Our starting design was a nanobody directed at a PqqD family protein from an unclassified Sphingomonas.

The target sequence was: MIDDHSIIRRRPDLITADVDGESIVLNSVTGTFYQLNASAARIWQLVESPQTLAAMVAHLTERFDVTAEQCRVDVLELIESLQGRGLVETA

The starting nanobody was: QVQLVESGGGLVQAGGSLRLSCAVSGRTFIFAIFGWFRQAPGKEREFVATISWFDGYTLYADSVKGRFTISRDTAKNMVFLQMNSLKIEDTALYYCAVQRPFVVGSSYNEDGYDYWGQGTQVTVSS

Predicted starting complex, target first:
């Protein structure tokens, strides 16, 4: 269960390559890779360091014309997808 | 979930211009990427252009760079393709498509797009 204060971080044993604004993430243990589109790659870049959900939402609303409510819903959905794929975890 | 409807196709002389529209229904996920693809008779569907919904970042196929412009209107929930200096080889069925955040392929590859419109025909005559 992820809330505004949850700390989100990348799981270990992942290798990231950034190509033309997209990211390729390899799980070096399983050999599985995922391709993140340019938008998802932006969130992936934000969690290069541990981040709260609130901090990610603040970062995006400061830079882009999105409401905090819409941004929070969509960032949470993306983070849950990353978590479901074993790419991020909560602290 | 999301539905895409293209319009604006038609017959145009070489050197002319057309503007295609893609009406997006439903809630647009801010991390969506929209693309235009085209398919000429007997050929595979090929990438034309993409736009990121929330920040407006664009990519173009080399064959259309400088002639085509992709844009979006977030208030009207629409994506557009302005096609200038049209050539006979631009004749194709043009599709609007939307890419989810996780893809098997890239924004250049149709395999990375989950939802597609029905297409709108563009025919360029000499």

Every structure and every effect described here was computed, not measured. Numbering runs sequentially along each chain, without an antibody scheme.

All three binding loops met the target. In CDR1, F31 nestled among target I43, L60, V75 and L78, while R27 and I30 engaged target D74. In CDR2, S52 hydrogen-bonded to target S39, F54 lay against target F64, and D55 formed a salt bridge with target R42. CDR3 paired its backbone with target Q35 and N37, rested F102 on a largely leucine surface, and reached target E22 through S107.

## Candidate 1: V104L

Computed against the starting design, V104L was about flat for binding, and it was not kept. Valine and leucine alike only grazed target Q35 from this CDR3 position, so the extra carbon apparently found little to do.

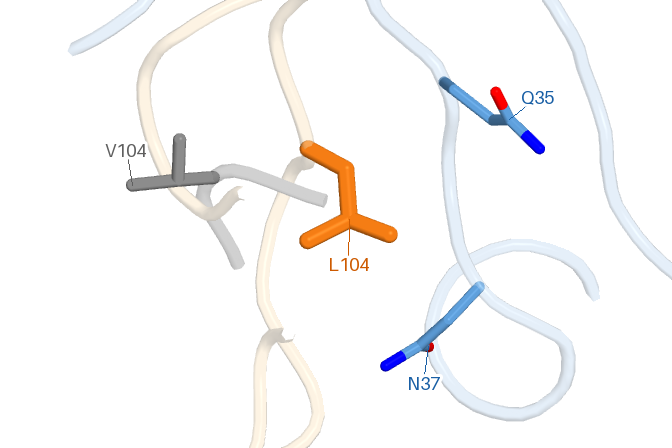
V104L near target Q35 and N37, with the old binder laid onto the new pose, the old side chain gray, the new one orange and target residues blue. Only one of the repeated predictions is pictured each time, with dashes for its possible hydrogen bonds; the text follows the consensus of the predictions, so the two can differ.

## Candidate 2: F31Y/F102K

With F31Y/F102K, predicted affinity fell sharply. The nanobody could not be placed reliably, so there were no new contacts to inspect. A hydroxyl at 31 and a charge at 102 may both have suited their greasy surroundings poorly, but neither was tested alone.

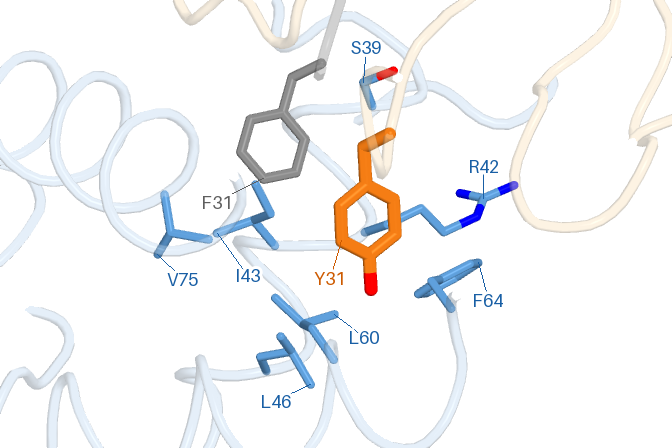
F31Y among target S39, I43, L60, F64 and V75.

## Candidate 3: Y108S

Adding Y108S was expected to leave binding much the same, and the starting design remained the current lead. This CDR3 tyrosine had only brushed target D20, and serine made no lasting contact. New contacts from binder T28 and Y57 brought no evident benefit.

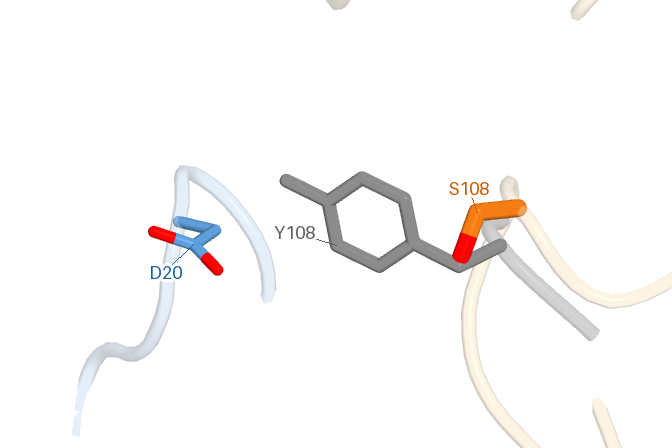
Y108S beside target D20.

## Candidate 4: F29S/V104L/G105A

F29S/V104L/G105A was computed as positive for binding and became the current lead. In CDR1, F29 had leaned on target D74 and E77, whereas serine scarcely reached D74. Binder positions 104 and 105 stayed at the fringe of target Q35, and P101 lost its contact with target L78. These contacts did not explain the gain, though a small polar residue plausibly suited the acidic surface near position 29.

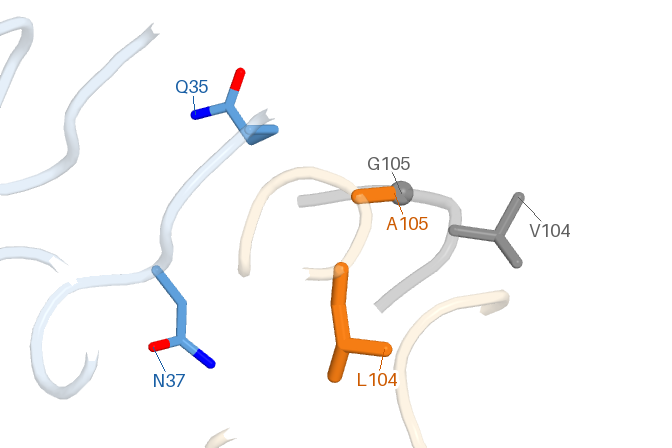
V104L and G105A near target Q35 and N37, with the old binder laid onto the new pose.

## Candidate 5: I30R/F102N/V103Y

With I30R/F102N/V103Y, modelled affinity dropped far below that of the current lead. In the lead, I30 lay against target V66, Q70, C71 and D74, F102 now rested only on target S81, and V103 covered target L36 and R85. The candidate had no dependable structure, perhaps because these nonpolar side chains all gave way to more polar ones.

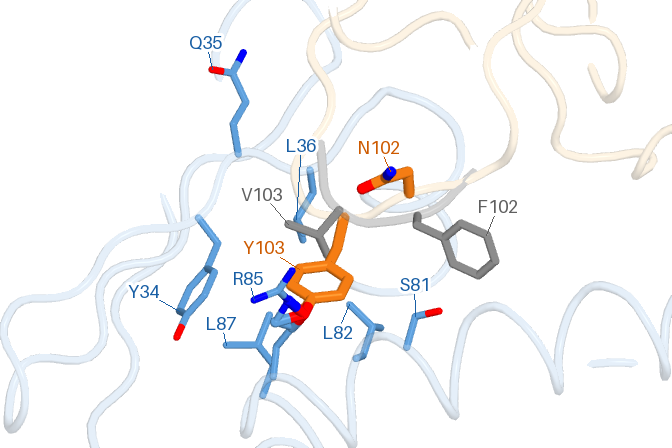
V103Y and F102N near target Y34, L36, S81, L82 and R85.

## Candidate 6: F54P/Y57H

Putting F54P/Y57H into CDR2 was predicted to weaken binding. Proline kept the contact with target F64 but gave up S39 and R42. Binder Y57 had hydrogen-bonded to the backbone of target D20 and G21, which the shorter histidine merely skimmed. Those lost bonds, or proline's constraint on the loop, could have been responsible.

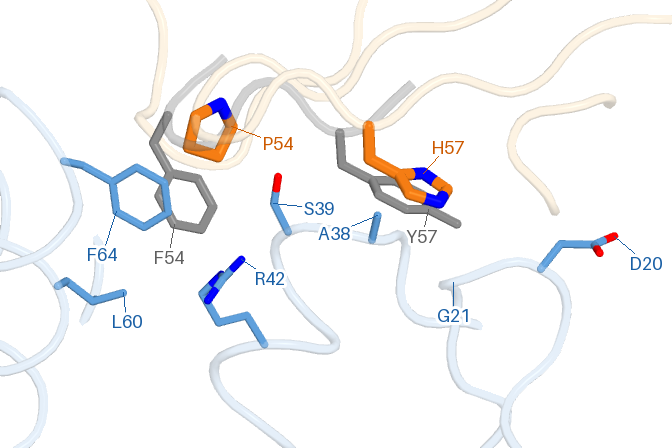
F54P and Y57H with target D20, G21, S39, R42 and F64.

## Candidate 7: F102Y/S106R

Computed against the current lead, F102Y/S106R was strongly negative for binding. Binder residue 102 moved from target S81 to N37. Residue 106 traded its hydrogen bond to target E22 for backbone pairing with target F33, and S107 let go of E22 too. CDR3 seemed to have rearranged, with its new bonds failing to repay the losses.

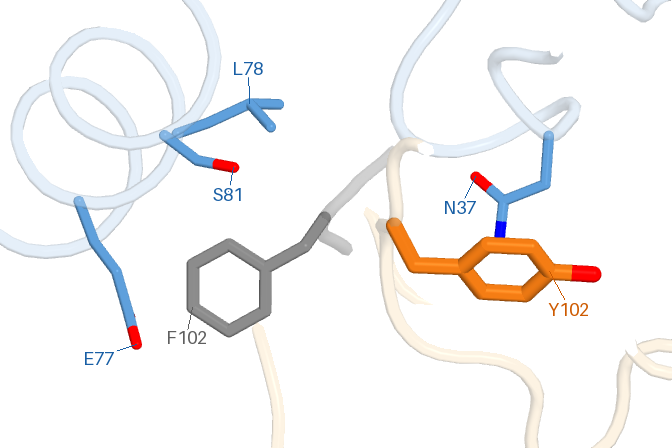
F102Y near target N37, E77, L78 and S81.

## Candidate 8: S29Y/F54Y/L59Q

With S29Y/F54Y/L59Q, expected affinity decreased. Y29 stayed as marginal to target D74 as serine had been, and Y54 kept the old ring's contacts while adding a hydrogen bond to target R42. Q59, however, lost leucine's packing against target D20 and E22. An added hydrogen bond was no guarantee of a better design.

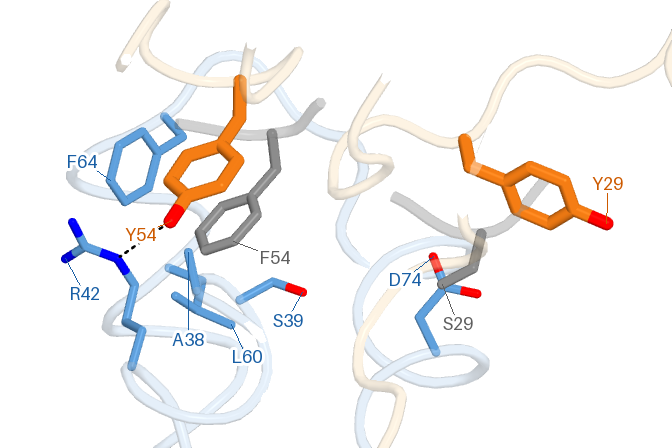
F54Y and S29Y with target S39, R42, F64 and D74.

## Candidate 9: D55M/S107L

Adding D55M/S107L made modelled binding weaker. Methionine lay against target S39 and F64 but could not replace the salt bridge to R42, and leucine lost serine's hydrogen bonds to target E22. Binder S52 also lost its bond to target S39. These charged target residues appeared to prefer polar partners.

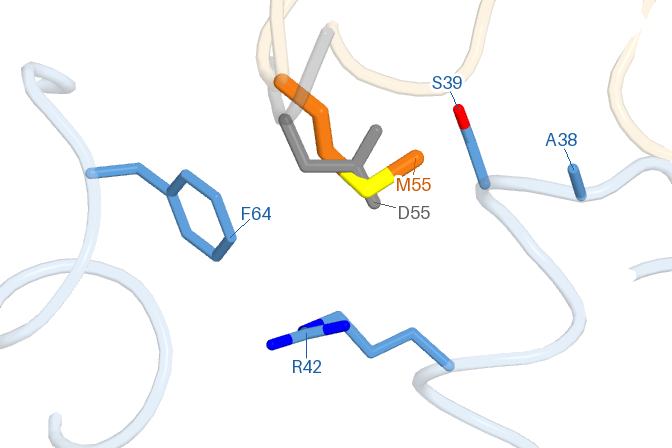
D55M beside target A38, S39, R42 and F64.

## Candidate 10: S29L

S29L alone came out negative for predicted binding. Both side chains hardly met target D74, so the contacts offered no explanation. One possibility was that a larger hydrophobic group sat poorly beside an acidic surface, consistent with the candidates that removed phenylalanine or introduced tyrosine here.

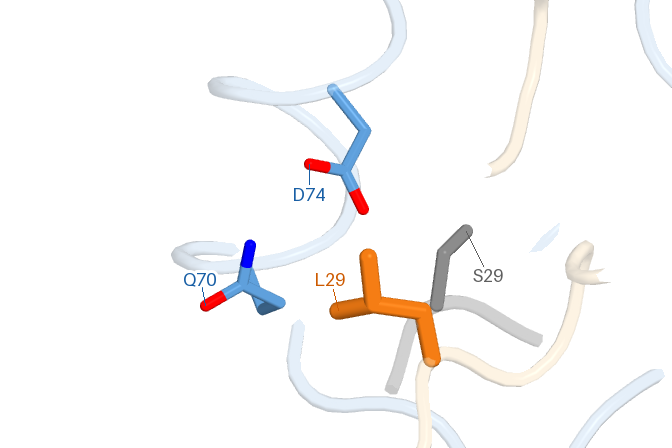
S29L near target Q70 and D74, with the old binder laid onto the new pose.

## Candidate 11: R27Y/I30L/F102L

With R27Y/I30L/F102L, computed affinity declined. Y27 lost arginine's faint touch on target V73, L30 kept most of isoleucine's contacts but not target Q70, and L102 came away from target S81 without finding another partner. Even conservative replacements could thin the packing, and removing a positive charge near the acidic helix may have added to the cost.

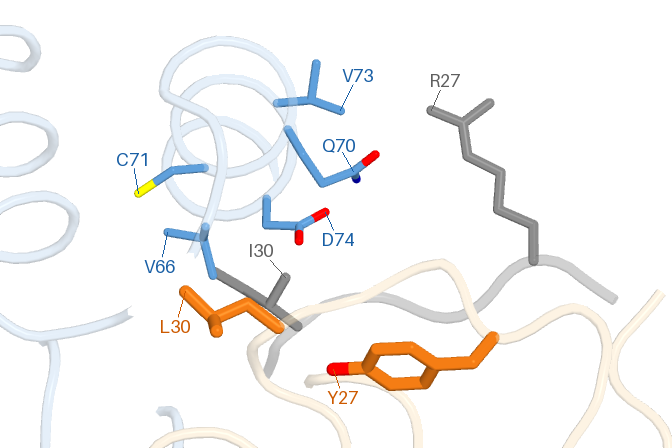
I30L and R27Y with target V66, Q70, C71, V73 and D74.

## Candidate 12: F54L/F102I

Adding F54L/F102I was predicted to tighten binding, and both were carried into the new lead. L54 kept only target F64, giving up S39 and R42. Where F102 had reached just target S81, isoleucine settled against Y34, L36, L78, S81, L82 and R85. Binder V103 regained backbone pairing with target Q35, and R27 gained a salt bridge to target E77. A better fit of the branched side chain at 102 was a plausible reason, although the replacements were never separated.

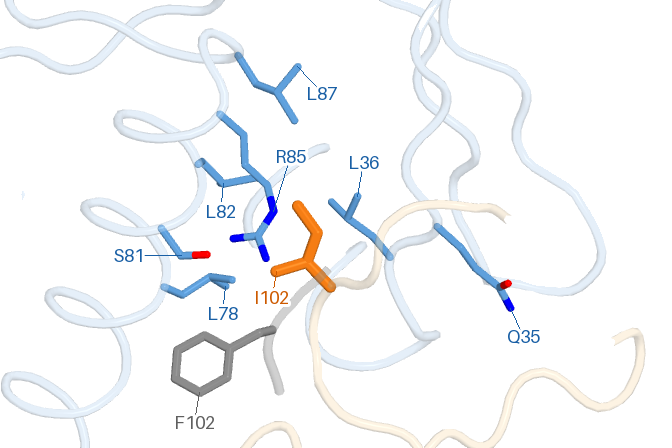
F102I among target L36, L78, S81, L82 and R85.

## Candidate 13: S29Y/F31R

Computed against this new lead, S29Y/F31R was heavily negative for binding, and no trustworthy arrangement emerged. Binder S29 had been peripheral, but F31 had filled the pocket lined by target I43, L60, V75 and L78. Forcing a charge into that site seemed the likelier problem.

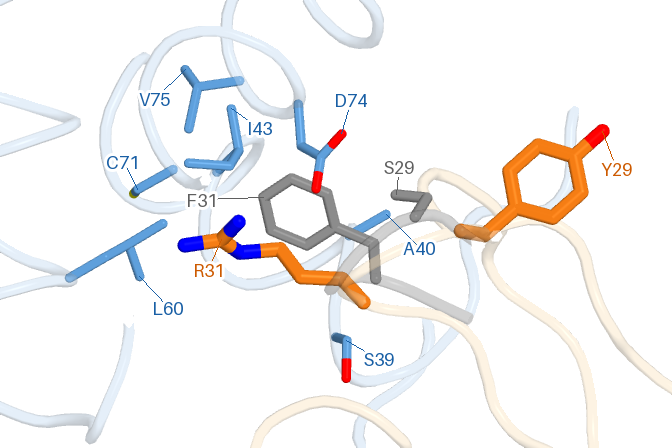
F31R and S29Y laid onto the earlier design's pose, near target I43, L60, D74 and V75.

## Candidate 14: S52F/L104S

With S52F/L104S, predicted affinity went down. F52 exchanged a hydrogen bond to target S39 for contact with A38. Binder L104, which by now lay against target Y34, lost that contact as serine, and I102 slipped off target L36. Either replacement could have contributed.

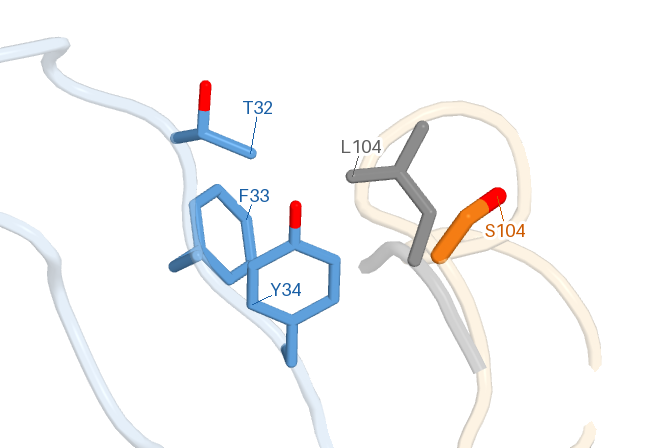
L104S near target T32, F33 and Y34.

## Candidate 15: V103S

Adding V103S made computed binding tighter, and this candidate became the current lead. Serine kept valine's backbone pairing with target Q35. Farther along CDR3, A105 released target F33, while S107 recovered its hydrogen bonds to target E22. The benefit may therefore have come from how the loop settled, since serine itself added no contact.

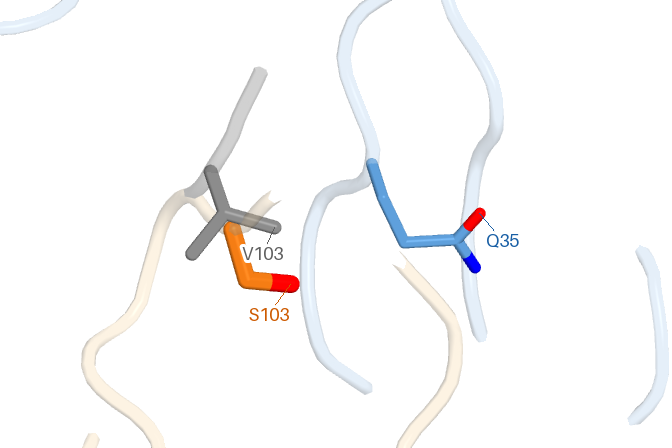
V103S beside target Q35.

## Candidate 16: L54N/L104F/S107T

L54N/L104F/S107T was modelled as negative for binding. N54 still met target F64, F104 stayed peripheral, and T107 preserved the bonds to target E22, but binder S52 lost its bond to target S39. That loss, or a polar amide against an aromatic ring, might have accounted for the decline.

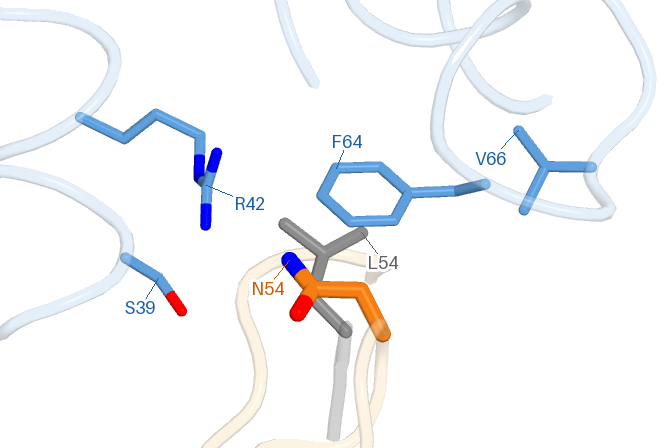
L54N near target S39, R42, F64 and V66.

## Candidate 17: F34V/S52F

With F34V/S52F, expected affinity fell below that of the current lead. Binder position 34 had no persistent target contact with either side chain, so any effect there was presumably indirect. F52 again touched target A38 in place of serine's bond to S39.

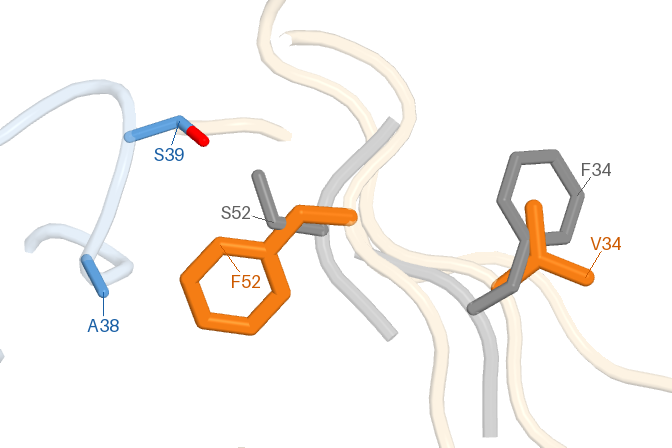
S52F and F34V with target A38 and S39.

## Candidate 18: F31I/P101H

Introducing F31I/P101H was predicted to make binding much weaker. I31 still met target S39 and L78 but no longer reached I43, L60, D74 or V75, suggesting that hydrophobicity without the ring's reach was not enough. H101 shifted from target L78 to E77 and lost proline's backbone pairing with N37, another possible cause.

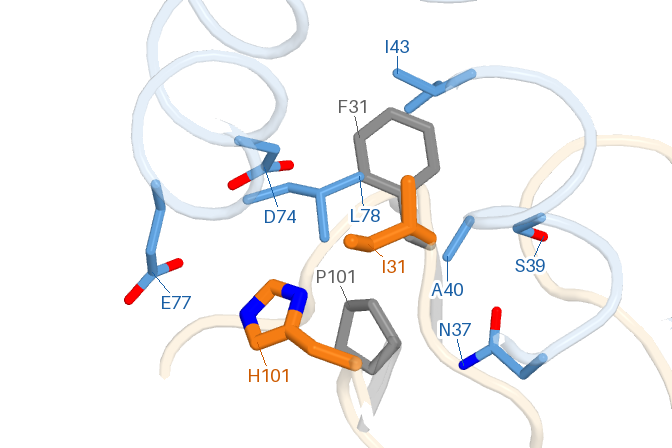
F31I and P101H with target N37, S39, I43, D74, E77 and L78.

## Candidate 19: S52F

Computed on its own, S52F was negative for binding and was set aside. Once more the hydrogen bond to target S39 gave way to contact with A38, and binder P101 also left target L78. The site appeared to favor a small hydroxyl over a bulky ring.

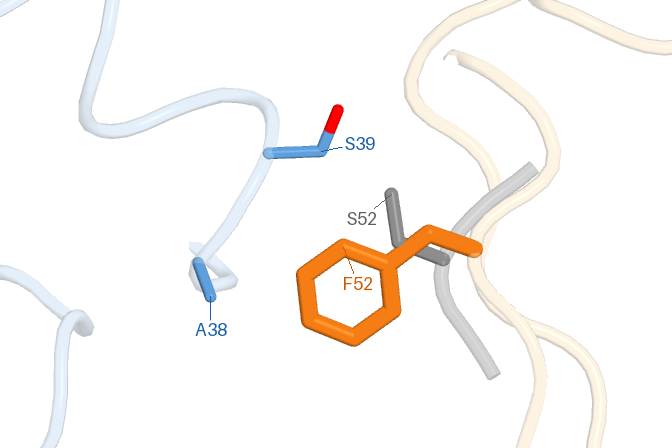
S52F beside target A38 and S39.

## What this target wanted

The best design was candidate 15, which carried F29S/F54L/F102I/V103S/V104L/G105A. It was predicted to bind far better than the start, with a confidently modelled interface.

Its sequence was: QVQLVESGGGLVQAGGSLRLSCAVSGRTSIFAIFGWFRQAPGKEREFVATISWLDGYTLYADSVKGRFTISRDTAKNMVFLQMNSLKIEDTALYYCAVQRPISLASSYNEDGYDYWGQGTQVTVSS

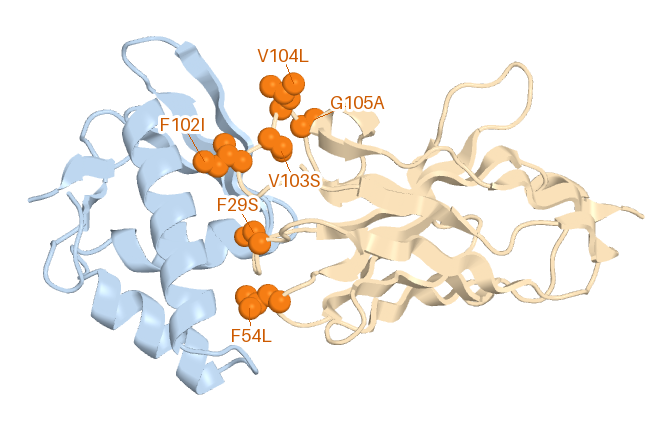
The whole final complex, with the target pale blue, the binder pale orange and side chains that differ from the start as orange spheres.

The predictions favored hydrophobic anchors of particular shapes: phenylalanine at binder position 31, reaching target I43, L60 and V75, and isoleucine at 102, against target Y34, L36, L78 and L82. Binder I30 and L54 supplied packing alongside them, while P101 and a small serine at 103 paired their backbones with target N37 and Q35.

Around those anchors, the favored binder matched the target's polar groups: R27 with target D74 and E77, S52 with target S39, D55 with target R42, and S107 with target E22. At peripheral position 29, serine was preferred.

Single replacements argued most directly against leucine at 29 and phenylalanine at 52. With less certainty, because the replacements came in groups, the predictions also favored keeping charged or polar side chains out of 31 and 102, leaving the ring at 31 intact, and avoiding hydrophobic substitutes for the polar partners at 55 and 107.